User: The target is a CinA family protein from an Acholeplasmataceae bacterium.

Target sequence: MYSQKLFDLLITKNLTITFAESITGGALSASLVKFPGASNILKRSFVVYSSEAKQEILKVSPAIINKFGIVSKEVAEAMNEGLKLISKADIYVSITGNAGPTYEEGIQKQVAYVSIITKDKNQVLKVELPSKVRLKNIEDAVNFTFKAIIDLIE

Starting binder sequence: SEDDDEEILEEIEEAAEEFSDFLEKVEDEEDDDASIYELVRLPNGGYILILRLNKGGEFTFEVAADSLEDVLELLKFFINFVKKSFEEFKNQ

Folding the sequences together gives this model.
Amino acid sequence: MYSQKLFDLLITKNLTITFAESITGGALSASLVKFPGASNILKRSFVVYSSEAKQEILKVSPAIINKFGIVSKEVAEAMNEGLKLISKADIYVSITGNAGPTYEEGIQKQVAYVSIITKDKNQVLKVELPSKVRLKNIEDAVNFTFKAIIDLIE
Amino acid sequence: SEDDDEEILEEIEEAAEEFSDFLEKVEDEEDDDASIYELVRLPNGGYILILRLNKGGEFTFEVAADSLEDVLELLKFFINFVKKSFEEFKNQ
Repeated sequence: MYSQKLFDLLITKNLTITFAESITGGALSASLVKFPGASNILKRSFVVYSSEAKQEILKVSPAIINKFGIVSKEVAEAMNEGLKLISKADIYVSITGNAGPTYEEGIQKQVAYVSIITKDKNQVLKVELPSKVRLKNIEDAVNFTFKAIIDLIE
Repeated sequence: SEDDDEEILEEIEEAAEEFSDFLEKVEDEEDDDASIYELVRLPNGGYILILRLNKGGEFTFEVAADSLEDVLELLKFFINFVKKSFEEFKNQ
């Protein structure tokens, strides 16, 4: 998995990371907590599971949510801008999406958007989560997110 | 209701205590500090639960959701995911 490689890179480069999670429910943070010394690179993380939580905690504009929908690159970007305002890290990562389970023909709507901000880079990525099993989609979102971070900082 | 909320708050406390006990027992763990949480009501009627962990230093995990039931479910999910990750890590 990518969690060990990401952890090692963060330690070696002396970089800190902070997460704002929605559909992953804390799985991004949980995947790093297991390592000895994890609090050297991970100080704070947030789960903002509702529209109201995104607005209150991360100051995501209701207008952006209404215009683009809660599962959108625009909301992922807004979450990450809010995360930067309330926390201090070298890398900020926010994810919003729909991991299912979806009734019937809604699997193509099972997507997530990941916003990653570093000192030098600002990127938003879309990941498709086609499994009928919600936990599988969450695990895939974590792996995709960690790989994307690794690719940016390696 | 208030009775349901009290039961959920009790479950939240029990989950956090069990998790703290788990962290203290993990072979690579030398942490003396207890886990501490707060529960803050959001102006719009939701909740923030703050979980504080000491693992080679302080880490704060915050959960914001519309209901105490959602907070409890998210807390349990996080704890179980951490436990699963530790078991996989230890078995490598």

Model: All structures and binding effects here are computed estimates that only experiments could confirm.

User: What happens if binder Thr60, in strand 3, changes to Glu?

Model: The modelled interface deteriorates sharply. Like Thr, Glu forms backbone hydrogen bonds with target Lys43 and Ser45, and it adds a salt bridge to Arg44. These contacts don't explain the loss, but they show that an extra charge pair need not help. The starting design remains the template.

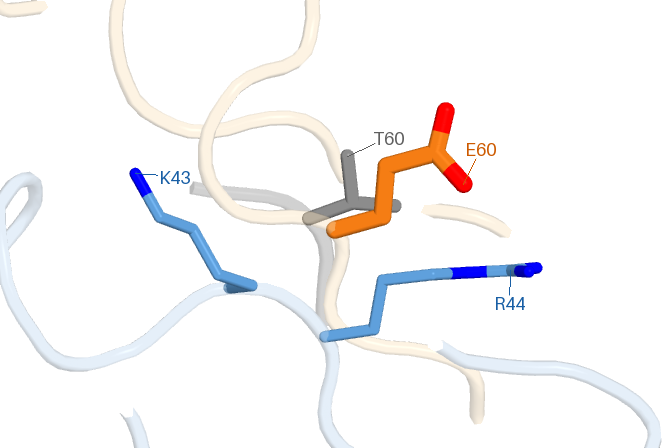
Thr60 to Glu near target Lys43 and Arg44, with the old side chain gray, the new one orange and target residues blue. Each close-up shows one of several predicted models, with close polar atoms joined by dashes; the description keeps to bonds found in a majority of the models.

User: What about Leu74 to Met, in the binder's helix 2?

Model: The predicted effect is neutral. Leu rests against target Val47 and Tyr49, while Met keeps only Tyr49. Either hydrophobic side chain seems adequate, and Leu stays.

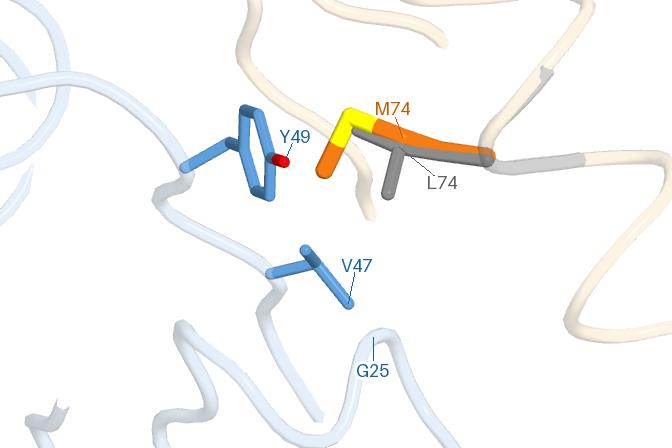
Leu74 to Met, with target Gly25, Val47 and Tyr49.

User: And Phe59 to His, in strand 3?

Model: The modelled interface holds about level. Phe lies across target Val33 and the stretch from Leu42 to Ser45. His touches Ser39 and Leu42 and hydrogen-bonds to the Leu42 backbone, which may offset its reduced packing. The template keeps Phe.

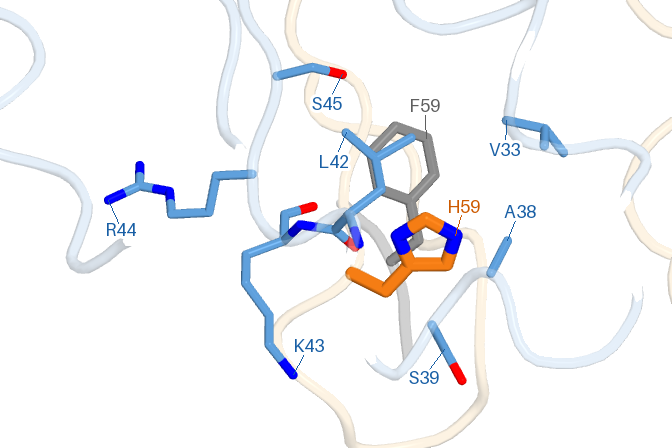
Phe59 to His, with target Val33, Ser39 and Leu42 to Ser45.

User: How does Phe78 to Lys, in helix 2, fare?

Model: The predicted effect is strongly negative. Phe covers target Gly26, Ser29 and Ala30, whereas the mutant has no reliably modelled binding position. Those small residues probably need a broad nonpolar partner and offer a buried charge little compensation. Phe stays.

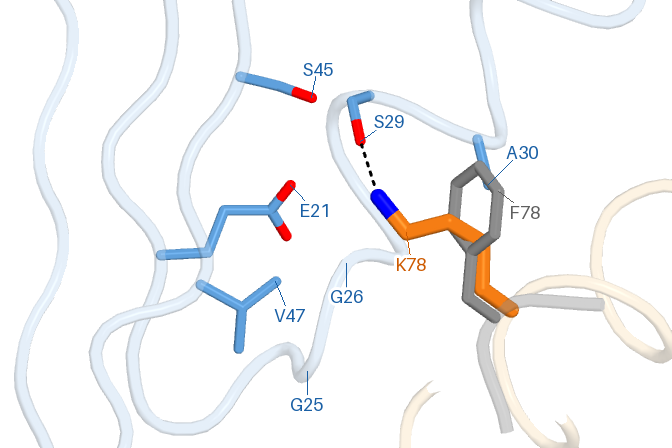
Phe78 to Lys, with target residues including Gly26, Ser29 and Ala30.

User: What does Ala64 to Ser do in strand 3?

Model: The modelled interface deteriorates. Both residues make backbone hydrogen bonds with target Val47 and Tyr49, so the contacts leave the cause open. A hydroxyl may be poorly suited to these largely hydrophobic surroundings. Ala is retained.

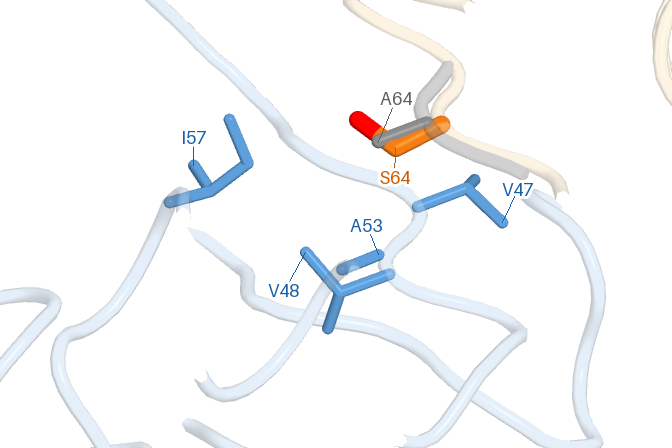
Ala64 to Ser, with target Val47, Val48, Ala53 and Ile57.

User: And Lys84 to Arg, in helix 2?

Model: There is little predicted effect. Lys forms a salt bridge with target Glu139, while Arg only grazes Leu135. That bridge therefore seems dispensable, though the template keeps Lys.

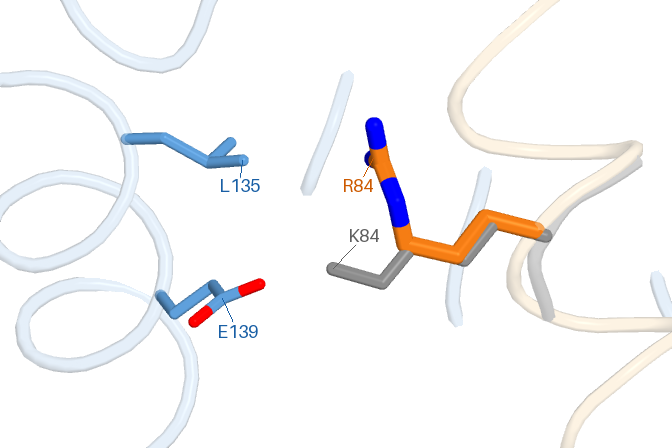
Lys84 to Arg, with target Leu135 and Glu139.

User: What about Glu62 to Ile, in strand 3?

Model: The modelled interface improves. Ile gives up Glu's salt bridge with target Arg44 and packs against that residue instead, preserving the contact with Phe46 and the backbone hydrogen bonds to Ser45 and Val47. Binder Lys55 also gains a hydrogen bond to the target's Lys34 backbone.

Ile favors strand conformations and is nonpolar, so it plausibly steadies the pairing while covering the aromatic ring beside it. This mutant becomes the template.

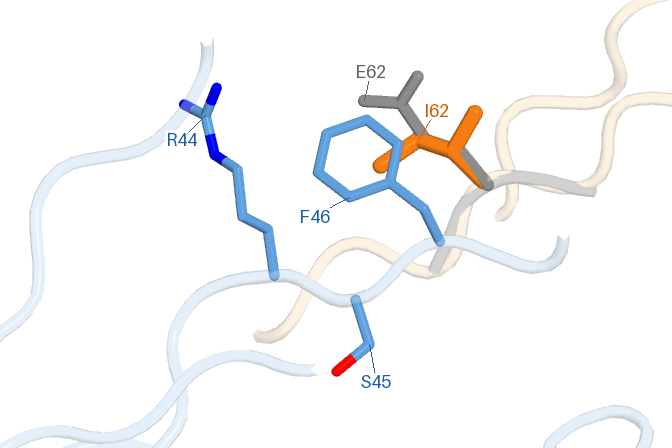
Glu62 to Ile, with target Arg44, Ser45 and Phe46.

User: With Ile62 in place, how does Phe77 to Tyr do in helix 2?

Model: Its predicted effect is negative. Phe nestles against target Gly25, Ala27 and Ile138, but Tyr merely brushes Gly25. Binder Phe81 also loses contact with target Ala30 and Glu139. The added hydroxyl may not fit, disturbing how this face of the helix sits. Phe stays.

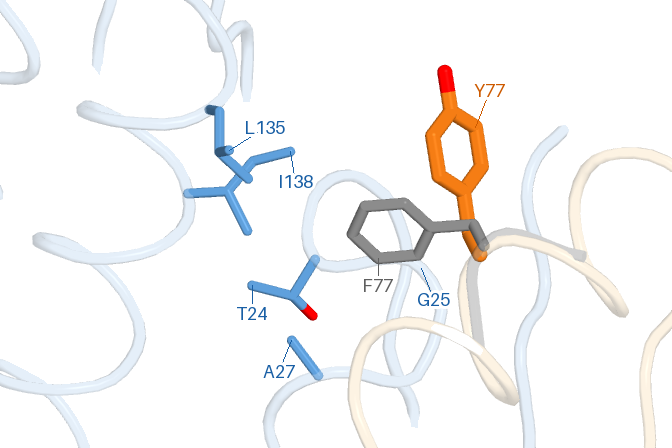
Phe77 to Tyr, with target Thr24, Gly25, Ala27, Leu135 and Ile138.

User: And Val63 to Tyr, in strand 3?

Model: This mutant's modelled interface deteriorates severely. Tyr touches target Val47 just as Val does, but other contacts shift. Binder Phe61 picks up target Ser29 and Ser45, while binder Lys55 loses its packing on target Val33 and its hydrogen bonds to the Val33 and Lys34 backbone. The large ring probably crowds a space suited to Val, which is retained.

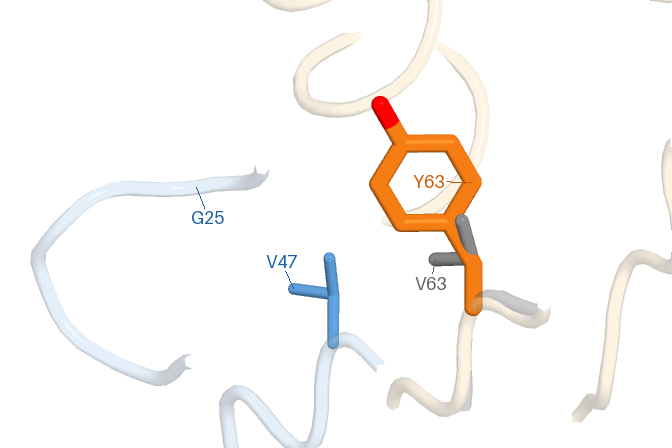
Val63 to Tyr, with target Gly25 and Val47.

User: What follows from Gly57 to Ser, in the loop before strand 3?

Model: The predicted effect is negative. Either residue makes only faint contact with target Ser39, but in the mutant, binder Gly56 loses its backbone hydrogen bond to that serine. Gly may permit a loop shape that Ser disfavors, and the template keeps it.

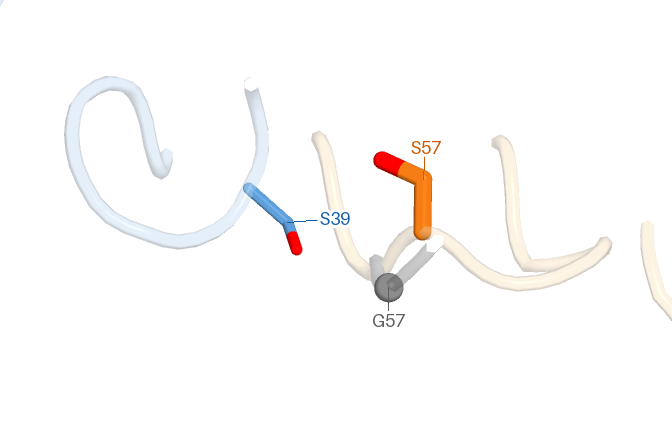
Gly57 to Ser, with target Ser39.

User: In the same loop, what about Lys55 to Gln?

Model: The modelled interface is about as good as before. Lys packs against target Val33 and Lys34 and hydrogen-bonds to the backbone from Val33 to Phe35. Gln just skims Val33 and Ser39, which suggests that those bonds contribute little overall. Lys stays.

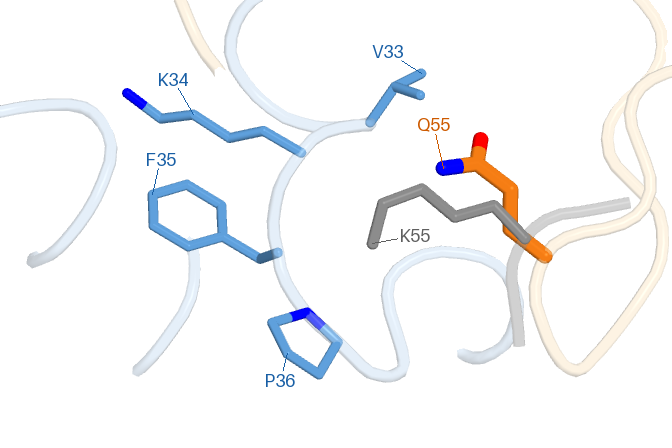
Lys55 to Gln, with target Val33, Lys34, Phe35 and Pro36.

User: And Lys55 to Val?

Model: Again the predicted effect is neutral. Val keeps the packing against target Val33 but cannot make Lys's side-chain hydrogen bonds, and binder Phe77 loses contact with target Ala27. With charged, polar and nonpolar residues faring alike, this position looks permissive. The template is unchanged.

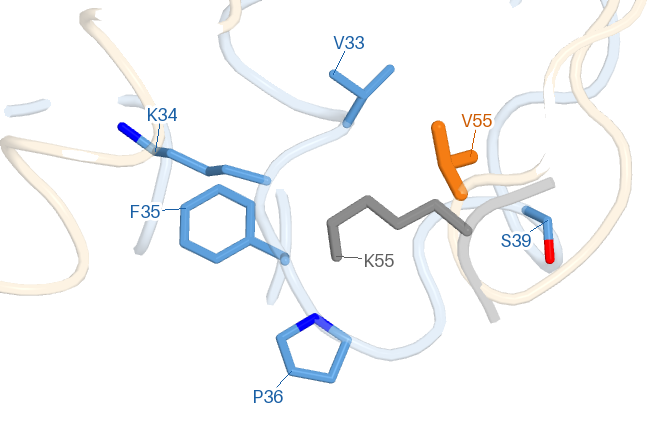
Lys55 to Val, with target Val33 to Pro36 and Ser39.

User: How about Phe59 to Tyr?

Model: The modelled interface neither improves nor deteriorates appreciably. Tyr preserves Phe's packing on target Val33 and Leu42 to Ser45, and adds a hydrogen bond to Ser45. Binder Lys55 loses its bond to the target's Lys34 backbone. A hydroxyl seems tolerable here, though without clear benefit, and Phe remains.

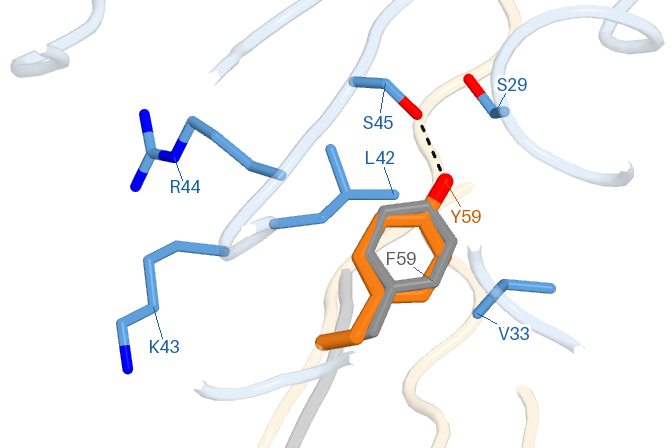
Phe59 to Tyr, with target Ser29, Val33 and Leu42 to Ser45.

User: What does Lys84 to Arg do now that the template has Ile62?

Model: The predicted effect is still negligible. In this template Lys itself only grazes target Leu135, as does Arg, so the position appears peripheral. Binder Lys55 loses its hydrogen bond to the target's Val33 backbone at no evident cost. Lys84 stays.

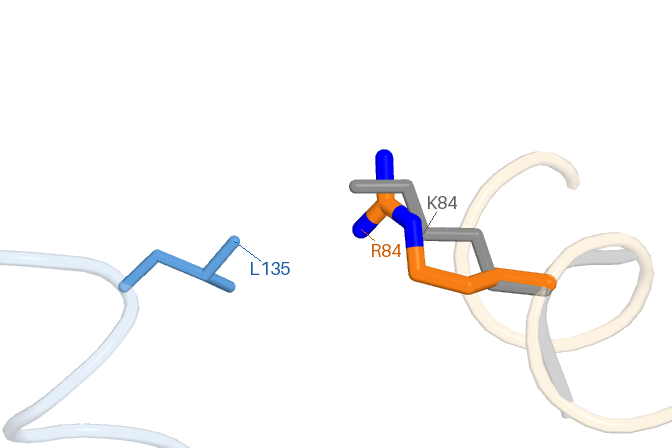
Lys84 to Arg, with target Leu135.

User: And Phe59 to Ala?

Model: Here the predicted effect is strongly negative. Ala touches only target Ser39, giving up Phe's packing on Val33 and Leu42 to Ser45. Binder Lys55 also loses its packing on target Val33 and its bonds to the Val33 and Lys34 backbone. New contacts, from binder Asn54 to target Ser39 and a salt bridge from binder Glu58 to target Lys43, do not compensate.

Since His and Tyr are tolerated, this site probably needs the bulk of a ring. Phe is retained.

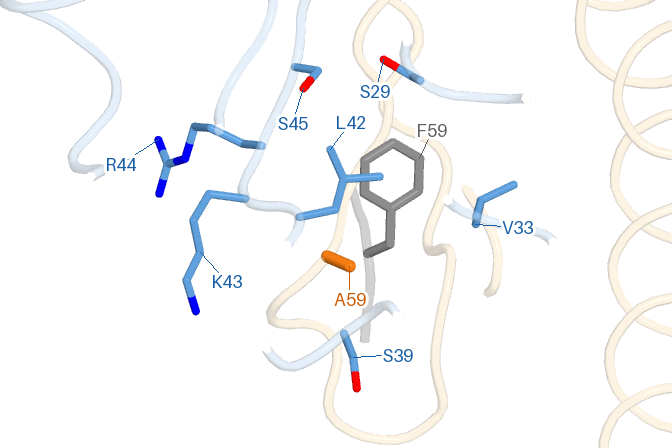
Phe59 to Ala, with target Ser29, Val33, Ser39 and Leu42 to Ser45.

User: What happens with Gly46 to Val, in the binder's strand 2?

Model: The modelled interface improves. Gly has no consistent contact with the target, whereas Val packs against target Glu52 and Ala53. Binder Lys55 loses its hydrogen bond to the target's Lys34 backbone. Val probably fills unused space beside this target helix, and may also stabilize the binder's strand. The change joins the template.

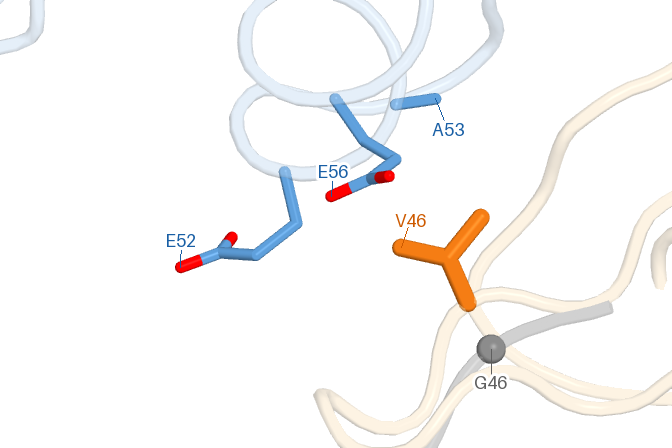
Gly46 to Val, with target Glu52, Ala53 and Glu56.

User: Which design comes out best overall?

Model: The one combining Glu62 to Ile with Gly46 to Val. Its interface is confidently modelled, and it is predicted to improve on the starting design.

Final binder sequence: SEDDDEEILEEIEEAAEEFSDFLEKVEDEEDDDASIYELVRLPNGVYILILRLNKGGEFTFIVAADSLEDVLELLKFFINFVKKSFEEFKNQ

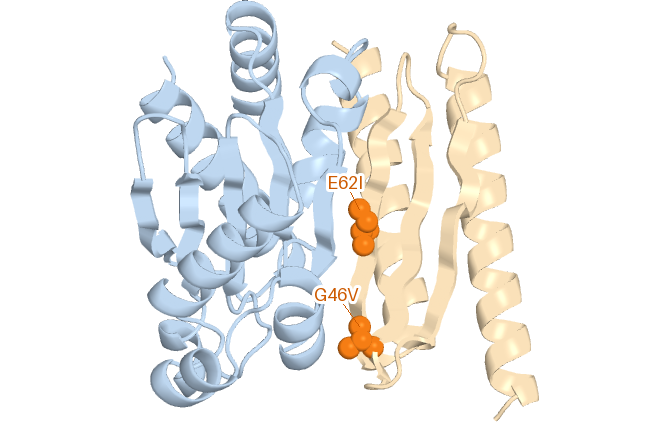
The final complex, with the target pale blue, the binder pale orange and the changed side chains Val46 and Ile62 as orange spheres.

User: What does this target want from a binder?

Model: The predictions favor a strand that pairs with the target's backbone from Lys43 to Tyr49, through binder positions 60, 62 and 64. Along it they favor a ring at 59, Thr over Glu at 60, nonpolar Ile at 62, and compact Val63 and Ala64.

On the binder's helix, they favor Phe77 and Phe78 against the small target residues from Gly25 to Ala30. Phe61 and Phe81 also pack there, though neither is varied. Gly57 suits the loop beside target Ser39, and Val46 extends the packing to target Glu52 and Ala53. Binder positions 55, 74 and 84 tolerate the alternatives tried.

The predictions argue against a positive charge at 78, a hydroxyl at 57, 64 or 77, a large ring at 63 and a tiny side chain at 59. Overall, they favor intact strand pairing and well-fitted nonpolar packing over added salt bridges.